The target is a bacterial tRNA-specific adenosine deaminase.

Target sequence: MSAENTAEHERFMLAALREAAKAAANGDVPVGAIIVRDHKIIGRGYNMREARQDALLHAEIAAIRQACRHLKSWRLSDCTLYVTLEPCLMCAGGIIQSRINNVIFGALDPKAGACCSVVRAFDLPLHHIVNWQHGLLAADCSNILKEFFRKRREQKKLIGTKGQRKQAALEAHEARLRNNEDESS

Starting minibinder: GLSEDEMEFGPYGRGRKFTKETKKELKEIIEEIYQELLEEAKSKEAKKYALALYKSLMKSVKEN

Modelled complex:
């Protein structure tokens, strides 16, 4: 029983990490989420903030919406949410409002995490109790974020060099226009 | 920081060891995930993230 439960948790977090990779491909911070009921995935989501230009479209919210459509209910009773990164305050609210019973997350979010990092949203005396745990595949959940931000820093470095080249090219272009020189190819 | 008592799975999953059977199952799932991500990839960037995730997950399973 315990070994089977343990393996099952990892399986579902791997599915959440699959979703996270989709977010990275679109330039979004790689956070993925799935919702499970009766040992079946009924909702999937990945961060689409940049892809959709939607400040509210976090992985958790997308997964909640899909699960609600699947059950044809706003209530996600007896569901577990697996998410690769600690939910923010908005998503913690959405989790409470959708009546999700269990949340399991991987990596802590020291800057925005609302489970235990910045605030403890699920400890508030609200109308619904959410049980939560963390640390599941935490290193893997952290690594996908670290790789994304490492690559972003490398791209910023390259863009900065291109920006310097663009400025130099603009200055050369303006100098050529004063002398009636052709700027392009 | 959080104490060990607040974490069921350990701070980074280090308190958890996988049986030989679990490792085999997880490796199969990781391979399937990789193939699905490759099939869905529409850019070299997406393929790069798929491969990076694959390598990271395989290393993690091997080491646990």
């Amino acid at each position: 029983m315990s070994a089977e439960n343990t393996a099952e948790h990892e399986r579902f977090m791997l599915a959440a990490l699959r979703e996270a990779a989709k977010a990275a491909a679109n330039g979004d911070v790689p956070v993925g989420a799935i919702i499970v009921r009766d040992h079946k995935i009924i909702g999937r989501g990945y961060n689409m903030r940049e892809a959709r230009q939607d400040a509210l479209l976090h992985a958790e919210i997308a997964a909640i919406r899909q699960a609600c459509r699947h059950l044809k209910s706003w209530r996600l009773s007896d569901c577990t949410l697996y998410v690769t990164l600690e939910p923010c305050l908005m998503c913690a609210g959405g989790i409470i409002q959708s009546r999700i019973n269990n949340v399991i997350f991987g990596a802590l979010d020291p800057k925005a995490g609302a489970c235990c990092s910045v605030v403890r949203a699920f400890d508030l005396p609200l109308h619904h109790i959410v049980n939560w745990q963390h640390g599941l595949l935490a290193a893997d959940c952290s690594n996908i974020l670290k790789e994304f931000f490492r690559k972003r820093r490398e791209q910023k470095k390259l863009i900065g060099t291109k920006g310097q080249r663009k400025q130099a090219a603009l200055e050369a272009h303006e100098a050529r226009l004063r002398n009636n020189e052709d700027e392009s190819s | 920081g959080l104490s060990e008592d607040e974490m069921e799975f350990g701070p980074y999953g280090r308190g958890r060891k996988f049986t030989k059977e679990t490792k085999k199952e997880l490796k199969e799932i990781i391979e399937e995930i990789y193939q699905e991500l490759l099939e869905e990839a529409k850019s070299k960037e997406a393929k790069k993230y798929a491969l990076a995730l694959y390598k990271s997950l395989m290393k993690s399973v091997k080491e646990n």

Every structure and outcome here is computed rather than measured.

Carrying E8N+L57N, the binder is predicted to bind far worse than its parent, the starting design. Binder E8, in a loop, only grazes target Q133 and H134, while L57 on helix 2 rests against target L14 and D140. The variant cannot be placed reliably. Losing the greasy leucine is the likelier cause, though neither mutation is tested alone.

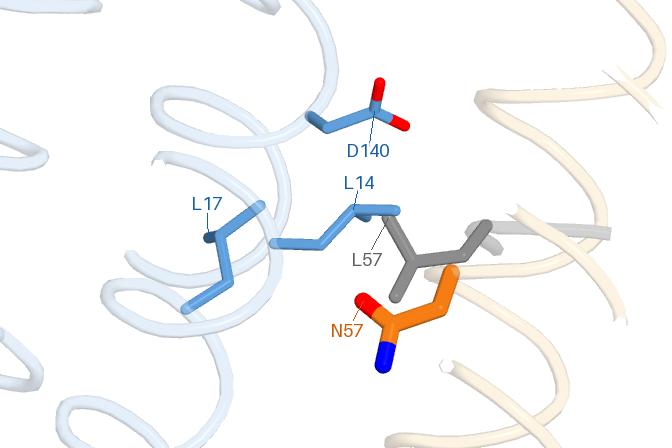
L57N on the parent's pose, with the old side chain gray, the new one orange, and target L14, L17 and D140 blue. In every panel, a dashed line is a polar contact in that particular model; the text counts only contacts that most of the models share.

S60T moves predicted affinity up. This helix 2 position keeps its hydrogen bond to target D140. Binder S56 gains hydrogen bonds to target D140 and N143, and Y49 reaches target E147, although E40 loses its salt bridge to target K22. Threonine keeps the hydroxyl and adds a methyl, which may help seat the helix. This variant becomes the parent.

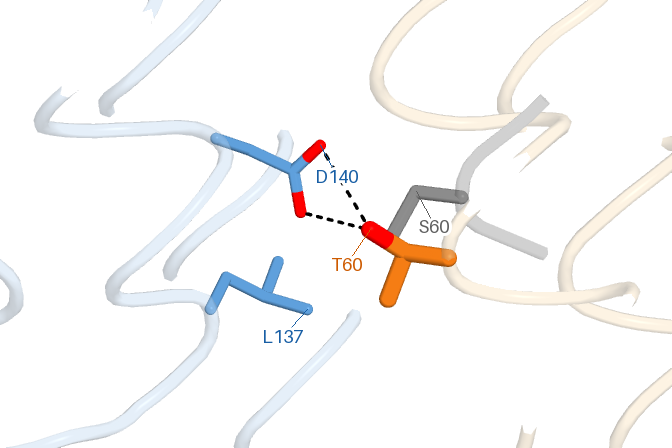
S60T beside target L137 and D140.

After L37Y, the binder is expected to hold the target far more loosely than the parent does. L37 on helix 1 fits against target R18 and A21, and with tyrosine no convincing complex emerges. The ring is probably too bulky for that space.

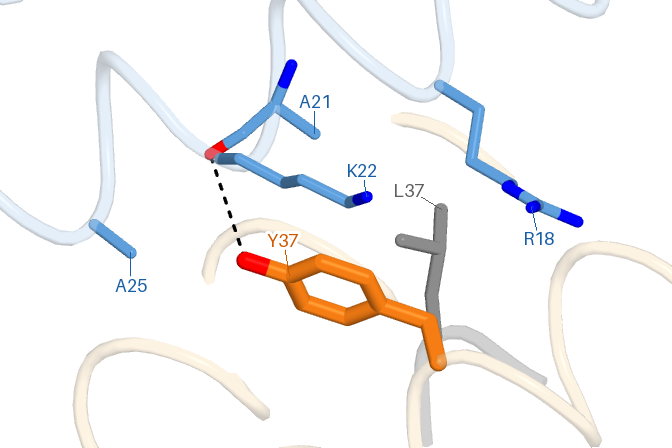
L37Y with target R18, A21, K22 and A25.

For the L26F variant, predicted affinity falls steeply. In the parent, L26 on helix 1 leans on target A7, while the variant has no dependable binding mode. Both side chains are hydrophobic, which points to size or shape as the problem.

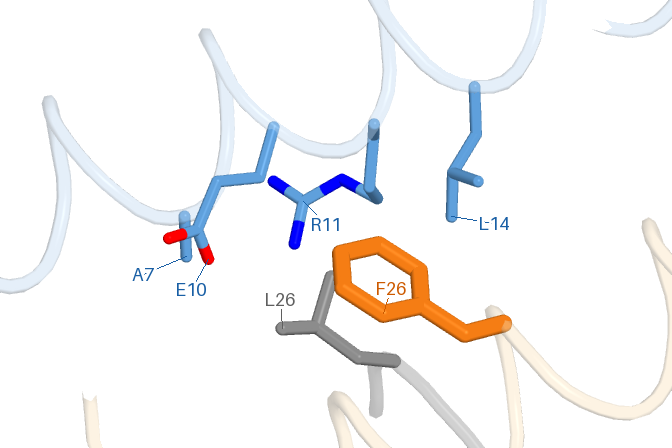
L26F near target A7, E10, R11 and L14.

When F18I+L26F is introduced, the modelled complex is much weaker. The parent's loop residue F18 lies against target E10, and its L26 against target A7, but the variant's placement is uncertain. L26F is already damaging alone, so this says little about F18I.

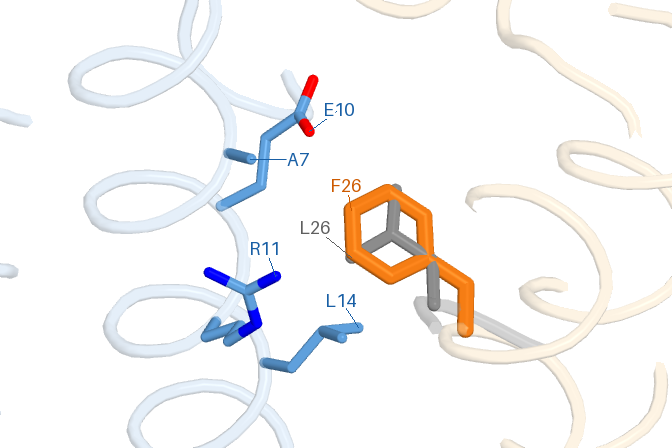
The L26F half of the pair, with target A7, E10, R11 and L14.

With L57K, predicted binding is severely impaired. Binder L57 contacts target L14 and D140, and its backbone hydrogen bonds to the latter. Lysine could in principle pair with that aspartate, yet no trustworthy pose results. Together with the earlier asparagine, this suggests that the position needs a nonpolar side chain.

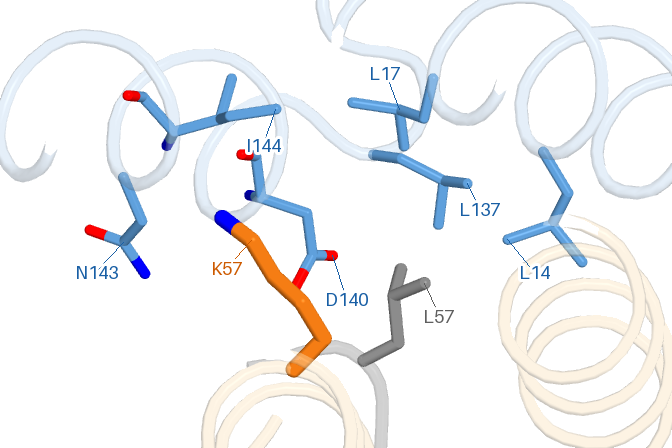
L57K on the parent's pose, among target residues including L14, L17 and D140.

G10A+T22E registers a gain in predicted affinity. On helix 1, T22 only brushes target T6 and A7, whereas E22 settles against both. In the binder's loop, A10 gives up glycine's faint contact with target H134, and the overall pose shifts. Glutamate's longer reach may help, as may a stiffer loop, but the credit cannot be divided. Both mutations pass into the new parent.

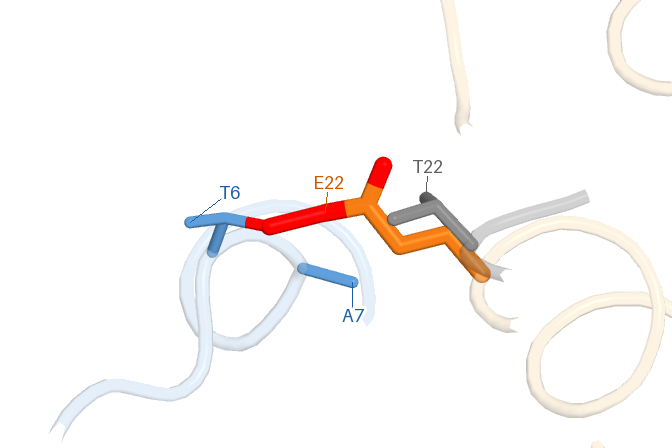
T22E next to target T6 and A7.

After E45P, the modelled grip is looser than the parent's. E45 on helix 2 skims target K151 and Q155, while proline makes no lasting contact and the binder shifts. Removing an acid near a lysine could matter, as could proline's constraint on the backbone.

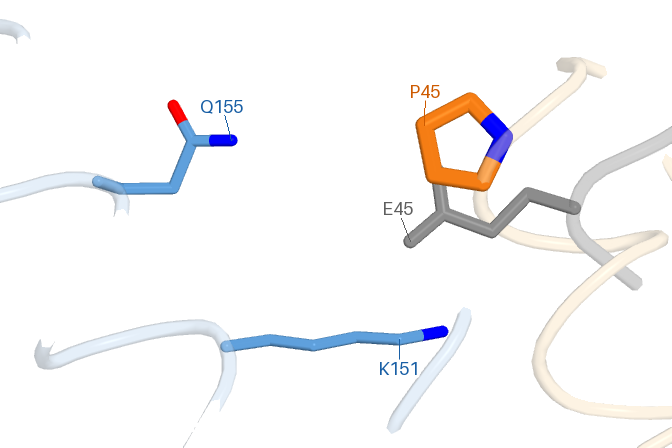
E45P with target K151 and Q155.

For L53N, computed affinity drops sharply. L53 on helix 2 meets target L17, leucine against leucine, and the variant finds no clear seat. A shorter, polar amide is presumably a poor partner for that hydrophobic surface.

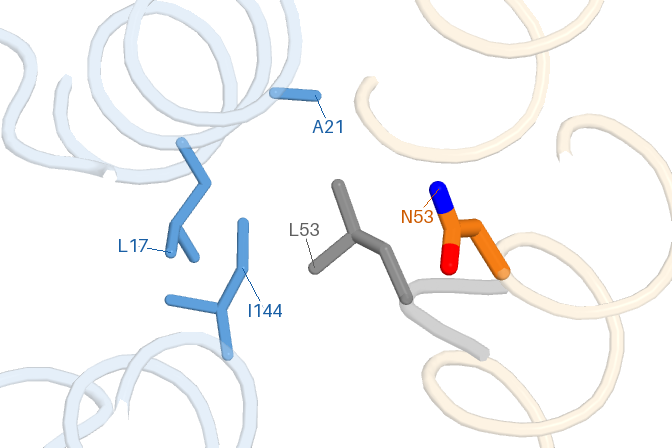
L53N on the parent's pose, facing target L17, A21 and I144.

When R16K is introduced, the predicted complex is weaker. In the binder's loop, lysine keeps the salt bridge to target E10 and even adds a hydrogen bond to the backbone of target T6. However, the pose moves, and binder A46 loses touch with target A25. The local contacts do not explain the decline.

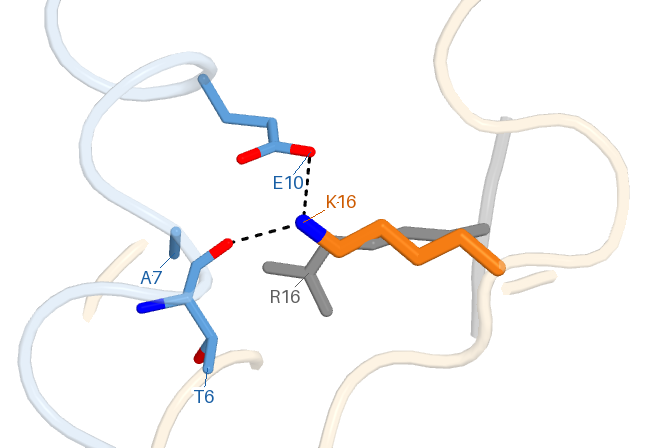
R16K beside target T6, A7 and E10.

Carrying K48E, the binder improves on the parent in predicted binding. K48 on helix 2 sits close to target K151, putting two positive charges together. Glutamate replaces that repulsion with a salt bridge, the likely source of the gain. Binder E45 also picks up a hydrogen bond to target Q155, while E25 loses its packing against target R11. This variant is now the parent.

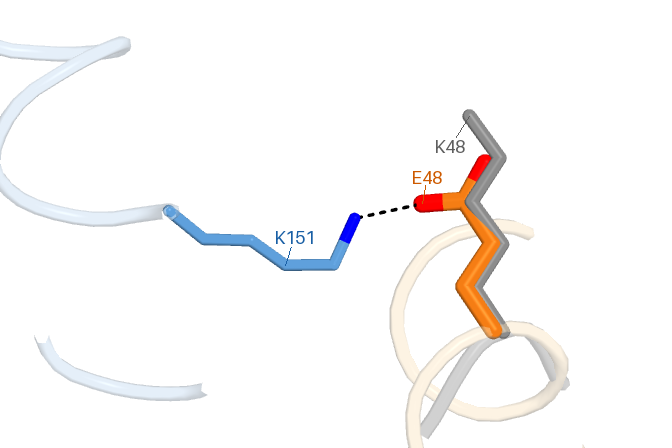
K48E opposite target K151.

P11Y+E40G sends predicted affinity far down. The binder's loop residue P11 lightly touches target H134, and E40 on helix 1 forms a salt bridge with target R18. The variant yields no reliable arrangement. Glycine removes the charge and tends to loosen helices, while tyrosine adds bulk to the loop, so either could be responsible.

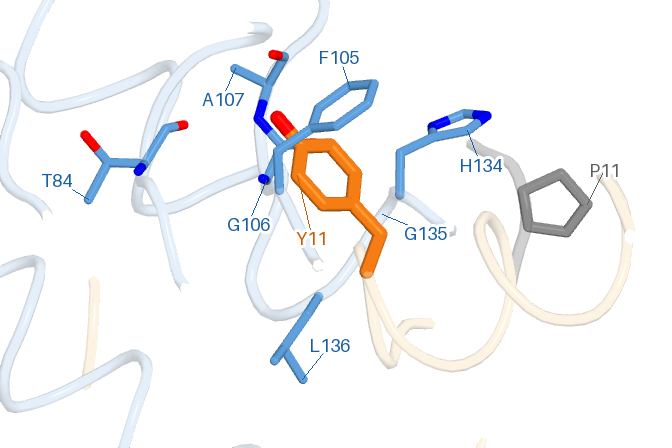
P11Y on the parent's pose, near target residues including F105, H134 and L136.

After L26F+A46E, the expected hold is much looser. Binder F26 touches target E10 as well as A7, and E46 on helix 2 keeps alanine's contact with target A25. But the binder shifts: R16 and E22 lose their hydrogen bonds to target T6, and I30 leaves target L14. The larger side chains may push it out of register, although the share due to A46E is unknown.

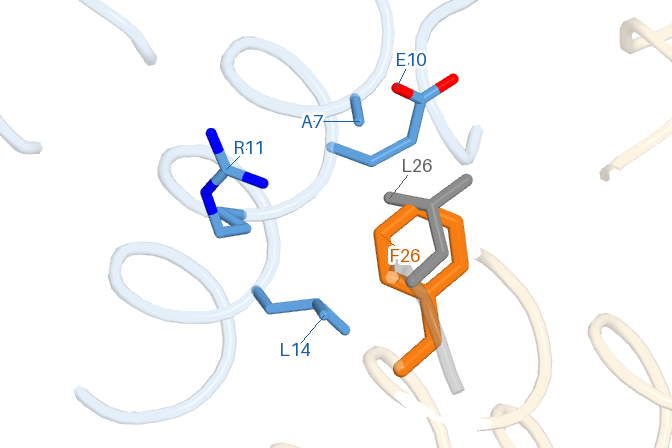
L26F in this pair, with target A7, E10, R11 and L14.

For E25D, predicted affinity stays about level. The shorter acid on helix 1 loses the salt bridge to target R11, while the pose adjusts and binder Y12 meets target H134. These effects may offset each other. The parent keeps E25.

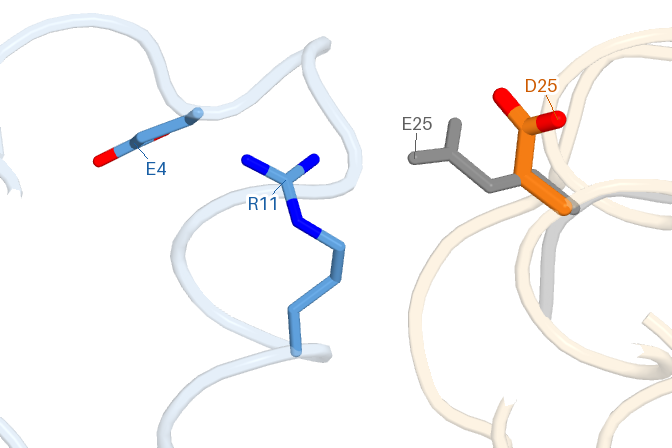
E25D with target E4 and R11.

When I30M is introduced, the computed complex is far weaker. I30 on helix 1 presses against target L14, and methionine leaves the binder without a well-defined position. It is also hydrophobic, but its long, flexible chain may not reproduce the fit of branched isoleucine.

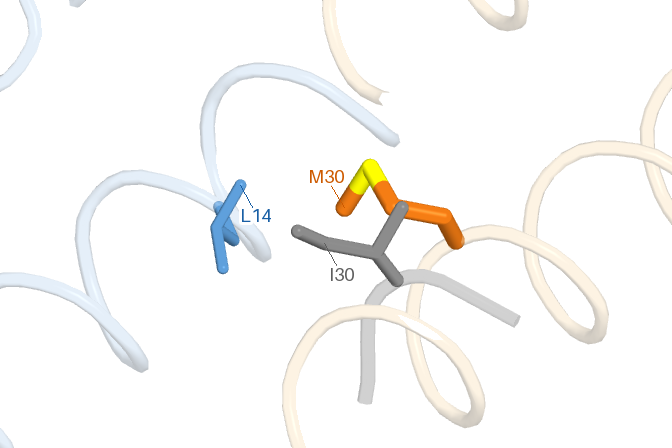
I30M beside target L14.

With Y49I+L53I, predicted binding is greatly impaired. On helix 2, Y49 spans target A24, E147, F148 and K151, of which I49 keeps only A24. Binder position 53 trades target L17 for A21 and I144. Elsewhere, F9 gains a backbone hydrogen bond to target H134, but E22 loses its hydrogen bond to target T6, and L37 parts from target R18. Losing the broad aromatic contact plausibly hurts, though neither mutation is isolated.

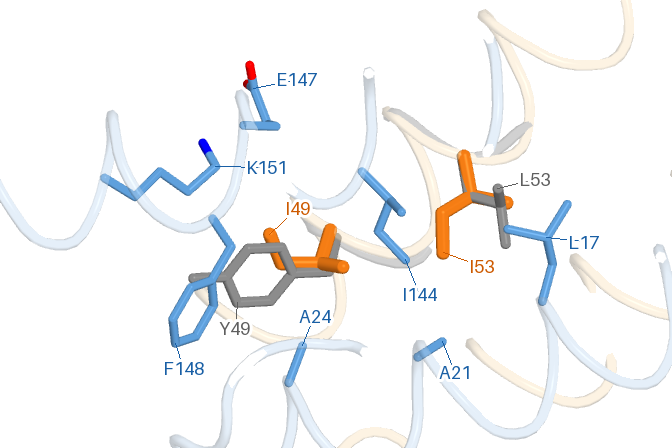
Y49I+L53I with target L17, A21, A24, I144, E147, F148 and K151.

The best design overall carries G10A+T22E+K48E+S60T. It has a confidently modelled interface and is predicted to bind far better than the start.

Final sequence: GLSEDEMEFAPYGRGRKFTKEEKKELKEIIEEIYQELLEEAKSKEAKEYALALYKSLMKTVKEN

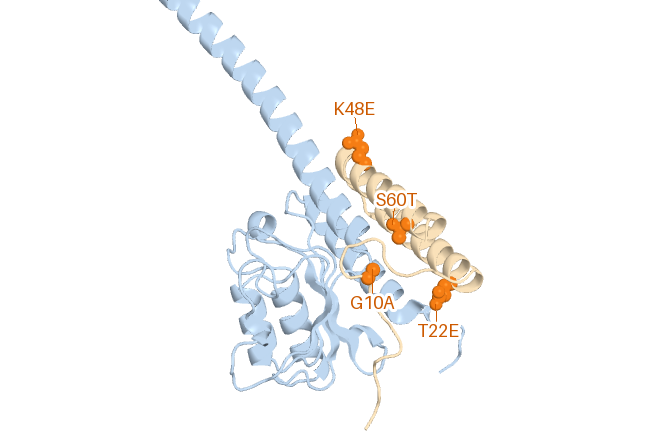
The final complex, with the target pale blue, the binder pale orange, and side chains that differ from the start as orange spheres.

Against this target, the predictions favor a closely fitted hydrophobic core. Binder L26, I29, I30, I33, L37, L53 and L57 cover the target helix running through A7, L14, L17 and A21, and they appear to need branched aliphatic side chains. Beside them, the tyrosine at binder position 49 bridges target A24 and the helix bearing F148.

Around that core, the predictions favor matched charges and hydrogen bonds. That means arginine at binder position 16 for target E10, acids at 36 and 40 for target R18, and an acid at 48 for target K151. Small hydroxyl side chains at 56 and 60 suit target D140, with threonine preferred at 60. Glutamate at 22 fits target T6 and A7, though it is tested only alongside G10A, and the salt bridge from binder position 25 looks dispensable.

The changes the predictions disfavor in the binder are aromatic rings at 26 or 37, polar residues at 53 or 57, proline at 45 and a positive charge at 48. Even conservative swaps, such as methionine at 30 or lysine at 16, can cost predicted affinity.